# Fitting a nanobody to an NAD(P)-binding domain

The surface in question belongs to an NAD(P)-binding domain-containing protein from Gemmatirosa kalamazoonensis. Helices, strands and loops all contribute to it, presenting aromatic and aliphatic side chains among polar and charged ones.

The target sequence: MARHGVRRLVAVSAGGVGESLDRCSWAVRRMVATANLGVAYRDLAAMEATLAASDLDWCVVRPVTLVDGEPTGRARPVERYGLFSVVRRADVAAFMLAAAESPSLGSRAVMVGSG

The starting binder, a nanobody (VHH): QVQLVETGGGLVQAGGSLRLSCAASGNISNIDLMGWFRQAPGKQRELVAAIYSNGVPVYADSVKGRFTISRDNTKGSVYLQMNSLKPEDTAVYYCAARRRVRPYIYEVYWGRGTQVTVSS

Computed backbone of the complex, before any changes:
Amino acid sequence: MARHGVRRLVAVSAGGVGESLDRCSWAVRRMVATANLGVAYRDLAAMEATLAASDLDWCVVRPVTLVDGEPTGRARPVERYGLFSVVRRADVAAFMLAAAESPSLGSRAVMVGSG
Amino acid sequence: QVQLVETGGGLVQAGGSLRLSCAASGNISNIDLMGWFRQAPGKQRELVAAIYSNGVPVYADSVKGRFTISRDNTKGSVYLQMNSLKPEDTAVYYCAARRRVRPYIYEVYWGRGTQVTVSS
């Protein structure tokens, strides 16, 4: 008996996309609107909308400002995105791998920063 | 790769003024944001003011109208003019800079801090 499961996807977006904009400081909202980020944010919002319309079991990870560095294991869901909030790319990657191992992704988005 | 050095801190009476300076050295290309944070004893570090490379400033509500941030992109310097100082402004003030190293990937640097003490 072959099992036809729901396809699963963990994707990366950005803090401030969609409803997470309301959890950004005023300064971060201005950064998104007035820097070269606005076009990229529209593309990310379109990607998220495509996932939301799908039948996939998905998780969208919305990191705050990405930096390089050795993994620390400290990526976690966060409520706020300030101007100098950072999270390491390696920690976001580890968070995404852990999410992919969960039994259900929940078809939702989560903003991720450093704990 | 970027080093930040703050100057201009010190002791001042309430109502007085101070001007903080922060100089960046090293690879100062693509610094899109510079700013000032402060930390008073027993409190968390908080944003005071920041300024984008295009000159647009951001201020904490507690300092609006009293503090003015400016920057010189060619020197890699940021300045904080602090007027009408209050004892509540007493803190270590830290300079911060954010540099874009690749699309959507940044580095953030912090200075060592300078003490500002406002006596009543």

Nothing here has been measured: the structures and all effects on binding are computed predictions. Residues are numbered sequentially along each chain, with no antibody numbering scheme. Each trial makes one swap in the current lead, the best design so far, and is judged against it.

## The binder's CDR1 and CDR3

What does arginine in place of Gly35 do in CDR1, when the starting design has no reliable placement on the target and so no contacts to consult? The modelled interface deteriorates, and glycine stays. The variant cannot be placed reliably either, so contacts offer no explanation.

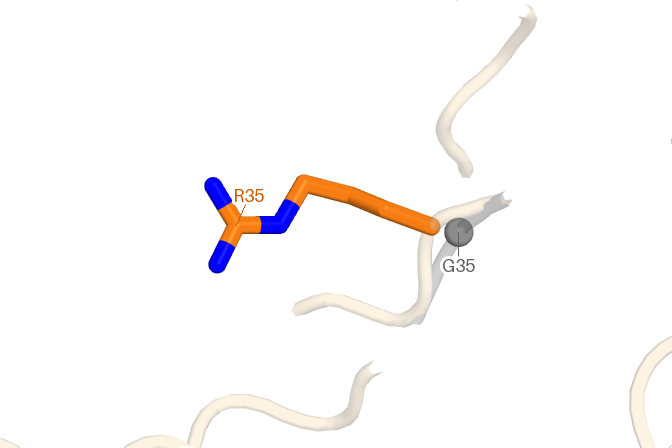
Arginine in place of Gly35, with the old binder laid onto the new pose, the old side chain gray and the new one orange; target residues, blue in close-ups, are too distant to draw here. Each close-up shows one of several predicted models, with close polar atoms joined by dashes; the text follows the consensus of the predictions, so the two can differ.

What about serine in place of Tyr106, a CDR3 residue whose contacts are equally uncertain? The modelled interface is about as good as before, and the swap is set aside. Ser106 does make a backbone-to-backbone hydrogen bond with the target's Leu66, but this brings no clear overall gain.

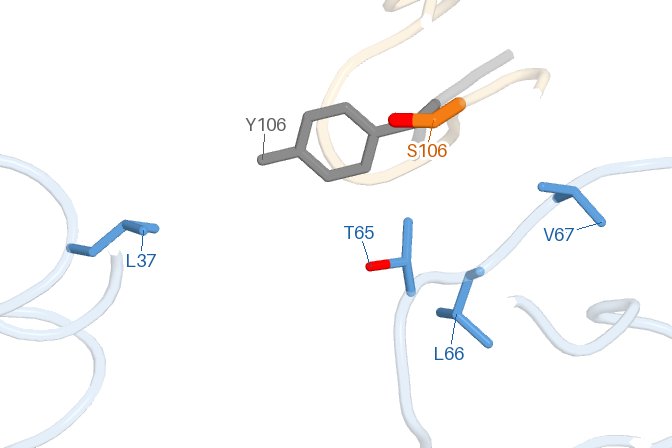
Serine in place of Tyr106, with target residues Leu37, Thr65, Leu66 and Val67.

Arg98, also in CDR3, has no dependable contacts either, so what follows from lysine in its place? The modelled interface improves, and this variant becomes the current lead. Lys98 hydrogen-bonds to the target's Thr65 and to the backbone of its Leu83, while lying against its Phe84. Both side chains are positive, so shape probably makes the difference: lysine's compact amino group may fit between these partners better than arginine's broad guanidinium.

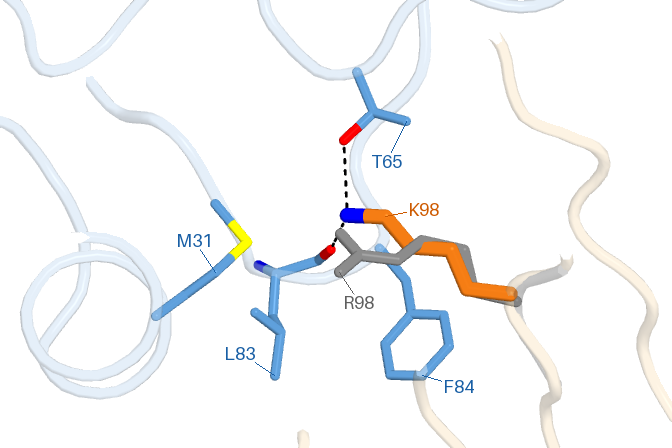
Lysine in place of Arg98, with target residues Met31, Thr65, Leu83 and Phe84.

## Around the target's Phe84 and Ala40

How does the binder fare with leucine in place of Ala96, which rests against the target's Phe84 at the start of CDR3? The modelled interface deteriorates sharply, so alanine remains. The variant has no trustworthy position on the target, which suggests that leucine takes up room the phenylalanine ring needs.

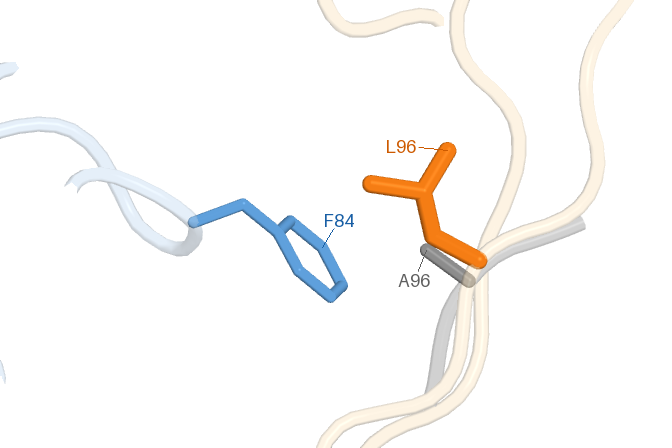
Leucine in place of Ala96, beside the target's Phe84.

Further along CDR3, what comes of leucine in place of Tyr104, which leans on the target's Ala40? The modelled interface holds steady, and the current lead stands. Leu104 only grazes the target's Leu66, while the binder's Val58 gains contact with the target's Ala27. The tyrosine's packing appears dispensable.

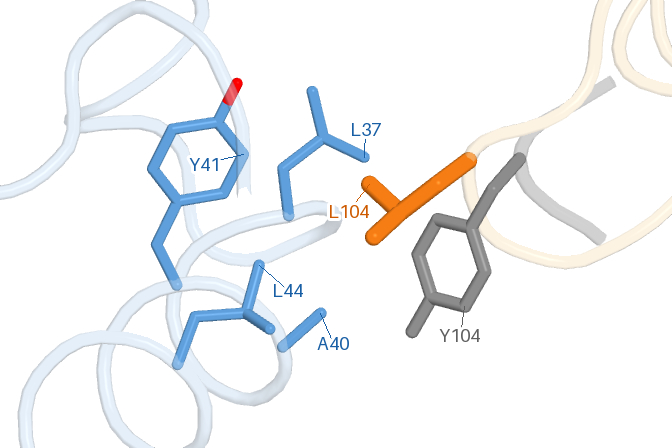
Leucine in place of Tyr104, with target residues Leu37, Ala40, Tyr41 and Leu44.

Val108 of CDR3 sits against the target's Phe84 and Val86, so what happens with isoleucine in its place? There is no appreciable change in the modelled interface, and valine is kept. Ile108 meets the same partners, so this hydrophobic patch seems to accept an extra carbon without rewarding it.

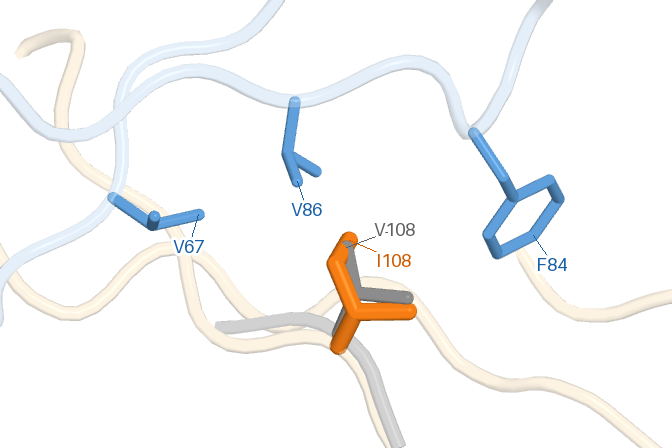
Isoleucine in place of Val108, with target residues Val67, Phe84 and Val86.

What is the effect of aspartate in place of Gly35, now that this CDR1 glycine lightly brushes the target's Phe84? The modelled interface deteriorates severely, and the swap is dropped. No reliable binding arrangement remains. Arginine and aspartate carry opposite charges and both do harm, so the trouble may be added bulk, or any charge near the target's hydrophobic ring.

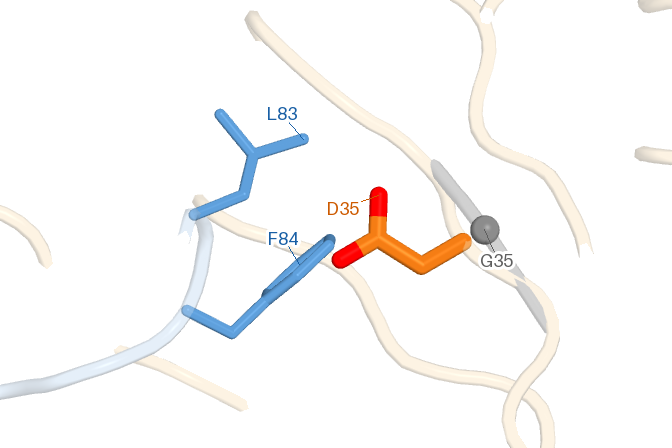
Aspartate in place of Gly35, with the variant laid onto the earlier design's pose and target residues Leu83 and Phe84 drawn.

How does methionine do in place of Leu33, a CDR1 residue nestled against the target's Leu83 and Phe84? The modelled interface stays level, leaving the current lead as it is. Met33 covers the same residues, and one medium-sized hydrophobic side chain apparently serves as well as the other.

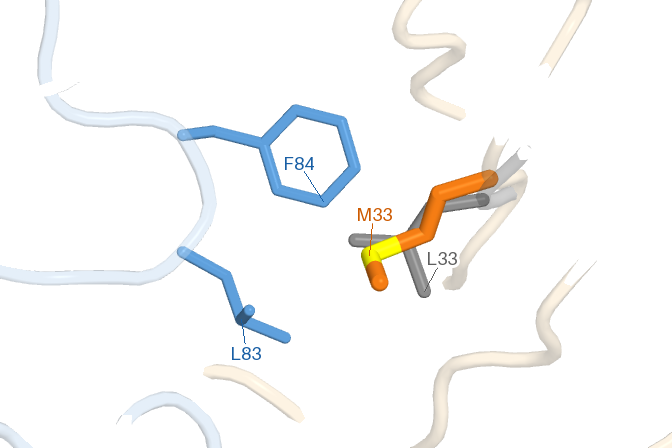
Methionine in place of Leu33, with target residues Leu83 and Phe84.

And valine in place of Ala97, a CDR3 residue that only just reaches the target's Phe84? This trial leaves the modelled interface much the same and is not carried forward. Val97 makes equally faint contact, so its added bulk seems to go unused. Elsewhere, the binder's Lys64 comes near the target's Arg30, another positive charge.

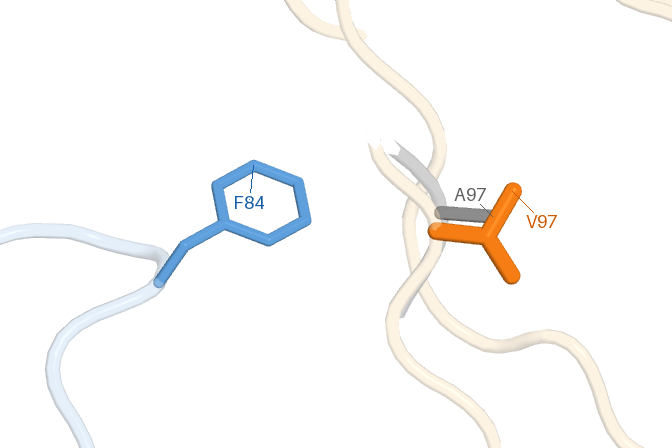
Valine in place of Ala97, beside the target's Phe84.

What results from glycine in place of Asn30, which lies in CDR1 without any consistent target contact? The modelled interface is essentially unchanged, and asparagine stays. Gly30 finds no lasting partner either, which probably explains the indifference. The binder's Lys64 again approaches the target's Arg30 without evident cost.

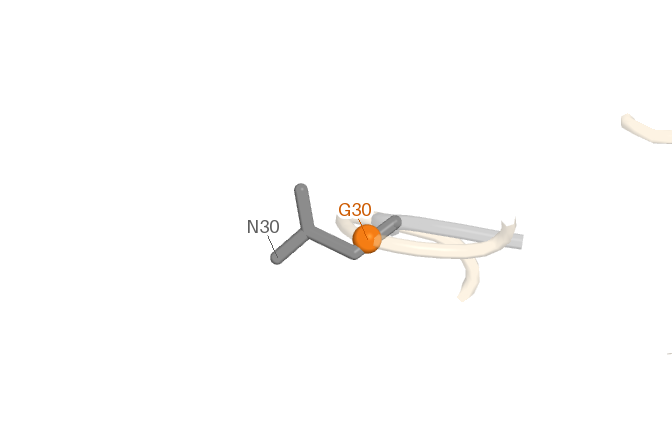
Glycine in place of Asn30, with no target residue near enough to draw.

## CDR3 and the target's strands

What does glutamate in place of Tyr104 do, given the tyrosine's contact with the target's Ala40? The modelled interface neither improves nor deteriorates noticeably, so the current lead continues. Like leucine before it, Glu104 merely skims the target's Leu66. A position that accepts aromatic, aliphatic and acidic side chains probably contributes little.

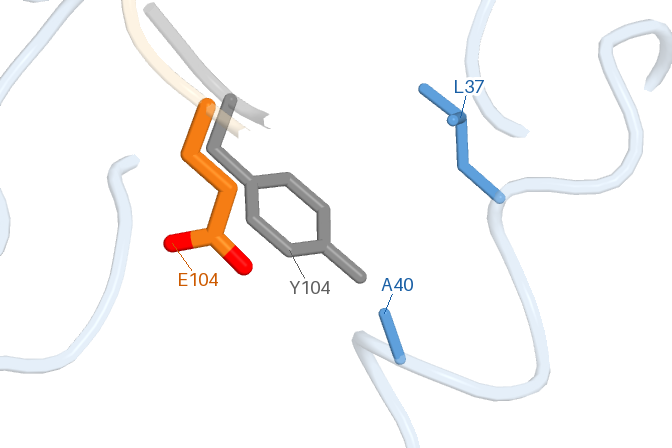
Glutamate in place of Tyr104, with target residues Leu37 and Ala40.

Next door, what happens with tyrosine in place of Ile105, which presses against the target's Leu66 and Arg89? A large deterioration of the modelled interface follows, and isoleucine is retained. The binder can no longer be positioned with confidence. A long ring with a polar tip may not fit where the compact, branched side chain does.

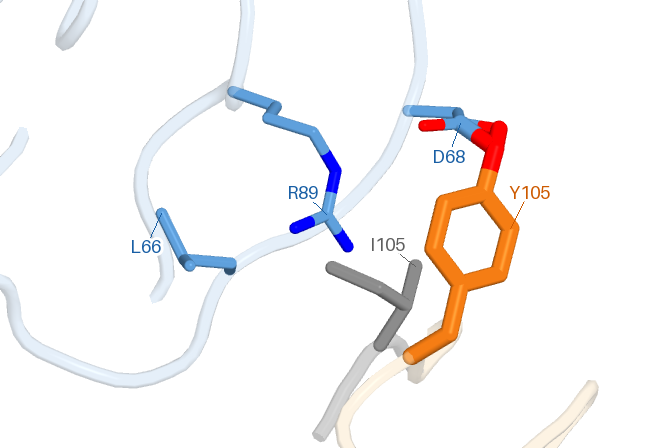
Tyrosine in place of Ile105, with target residues Leu66, Asp68 and Arg89.

The binder's Tyr106 now lies against the target's Thr65 and shares a backbone hydrogen bond with its Leu66. What does histidine in place of Tyr106 bring? The modelled interface is about equal, and the swap is not adopted. His106 keeps both interactions, although the binder's Ile105 loses touch with the target's Arg89. The backbone bond appears with tyrosine, serine and histidine alike, which may explain this position's tolerance.

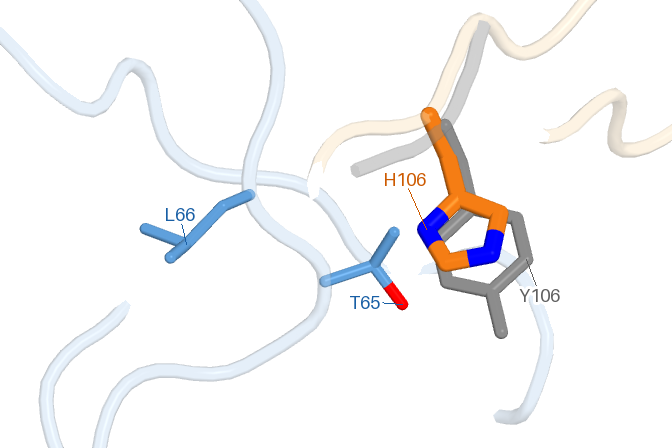
Histidine in place of Tyr106, with target residues Thr65 and Leu66.

How does glutamine perform in place of Lys98, which hydrogen-bonds to the target's Thr65 and Leu83 backbone and rests on its Phe84? The modelled interface deteriorates, so lysine stays. With Gln98 the binder's placement becomes uncertain again. Glutamine is shorter and neutral, while arginine is charged but bulkier, so the site seems to favor lysine's combination of reach, charge and a small tip.

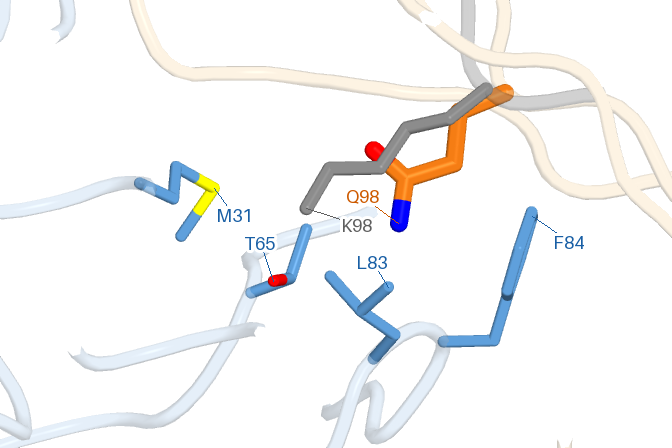
Glutamine in place of Lys98, with target residues Met31, Thr65, Leu83 and Phe84.

## The target's helix from Trp26 to Met31

Back in CDR1, what comes of tyrosine in place of Leu33, which contacts the target's Leu83 and Phe84? The modelled interface improves, and Tyr33 joins Lys98 in the current lead. The tyrosine keeps the target's Leu83 as a partner and trades Phe84 for Met31. Its broad, rigid ring may bridge the target's helix and loop in a way that leucine and methionine do not.

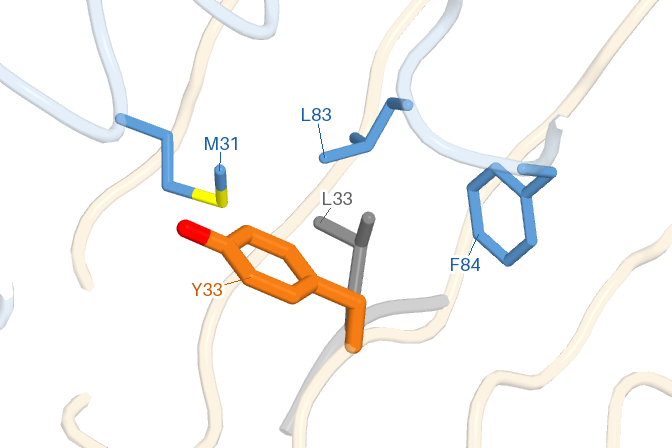
Tyrosine in place of Leu33, with target residues Met31, Leu83 and Phe84.

In CDR2, what about alanine in place of Val58, which lies against the target's Trp26 and Arg30? The modelled interface improves greatly, making this variant the current lead. Ala58 stays on the target's Trp26 and no longer touches its Arg30. A lost contact does not itself explain the gain, but the smaller side chain may let the helix settle more comfortably against the binder.

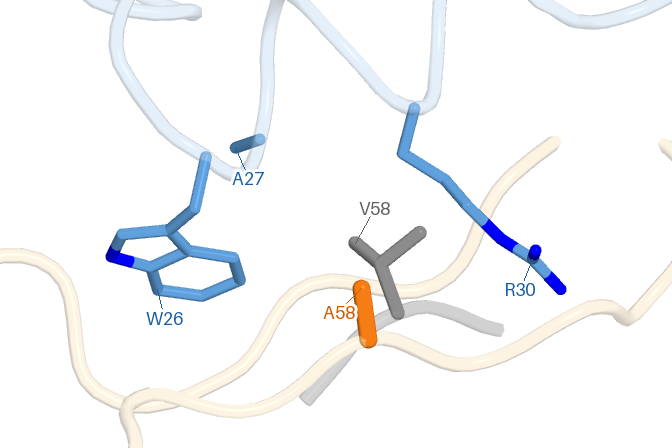
Alanine in place of Val58, with target residues Trp26, Ala27 and Arg30.

What follows from lysine in place of Tyr33, the CDR1 residue spanning the target's Met31 and Leu83? Here the modelled interface deteriorates, and tyrosine is kept. Lys33 reaches the same residues, so the partners alone do not account for the result. A flexible, charged chain probably covers these hydrophobic groups less well than a ring.

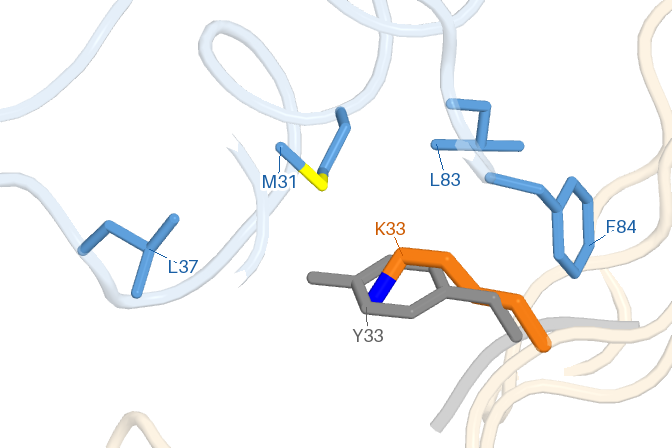
Lysine in place of Tyr33, with target residues Met31, Leu37, Leu83 and Phe84.

## The middle of CDR3

How does the binder respond to serine in place of Tyr104, which still rests on the target's Ala40? Little changes in the modelled interface, and the current lead is retained. Ser104 has only glancing contact with the target's Leu66, further suggesting that the side chain here hardly matters.

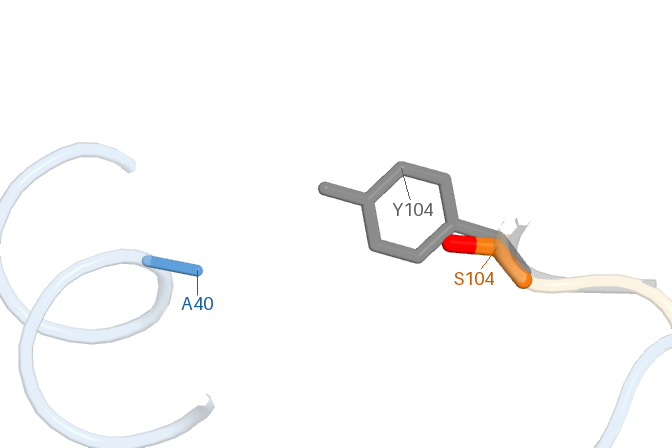
Serine in place of Tyr104, beside the target's Ala40.

The binder's Arg102 forms a salt bridge with the target's Asp68 and also sits near its positively charged Arg89. What does proline in place of Arg102 do? The modelled interface deteriorates steeply, and arginine stays. Pro102 has no persistent contact with the target. Losing the salt bridge may outweigh any relief from repulsion, and proline may also distort the loop; this trial cannot separate those effects.

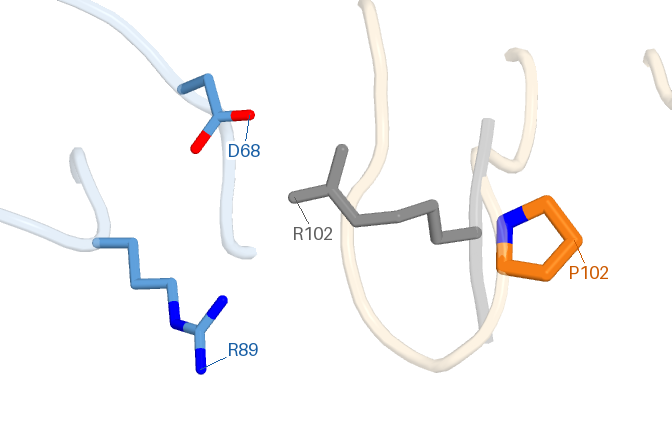
Proline in place of Arg102, with target residues Asp68 and Arg89.

## The whole interface

The best design carries lysine in place of Arg98, tyrosine in place of Leu33 and alanine in place of Val58. Its modelled interface is greatly improved over the start and is predicted with confidence.

Its sequence: QVQLVETGGGLVQAGGSLRLSCAASGNISNIDYMGWFRQAPGKQRELVAAIYSNGVPAYADSVKGRFTISRDNTKGSVYLQMNSLKPEDTAVYYCAAKRRVRPYIYEVYWGRGTQVTVSS

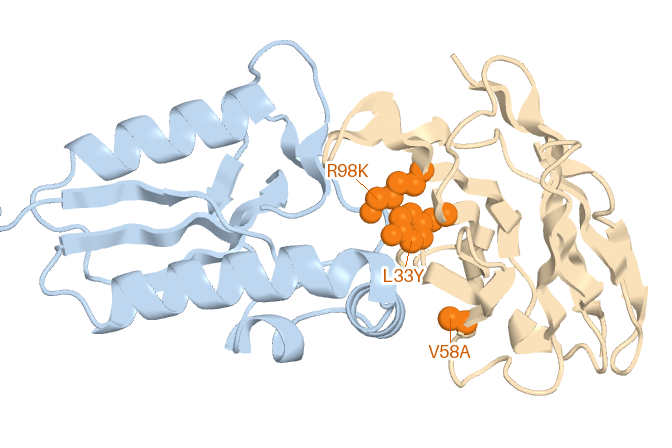
The whole final complex, with the target pale blue, the binder pale orange and the side chains that differ from the start as orange spheres.

What does this target want from a binder? The predictions favor surrounding its Phe84 with the binder's Phe37, Ala96, Lys98, Val108 and Trp110, with lysine at 98 also supplying hydrogen bonds. Against the target's helix, they favor an aromatic ring at binder position 33 and a small side chain at 58. Ala58 shares the target's Trp26 with framework residues Leu47 and Ala60, while the binder's Tyr52 hydrogen-bonds to the backbone of the target's Ala27, though no trial tests Tyr52 or the framework.

Along CDR3, the predictions favor keeping Arg102 opposite the target's Asp68, a compact hydrophobic residue at 105, and the backbone of 106 paired with the target's Leu66. Binder positions 30, 97, 104, 106 and 108 tolerate the swaps tried. The changes predicted to weaken binding, and so the ones to avoid, are charged side chains at 33 or 35, bulky ones at 96 or 105, arginine or glutamine at 98, and proline at 102.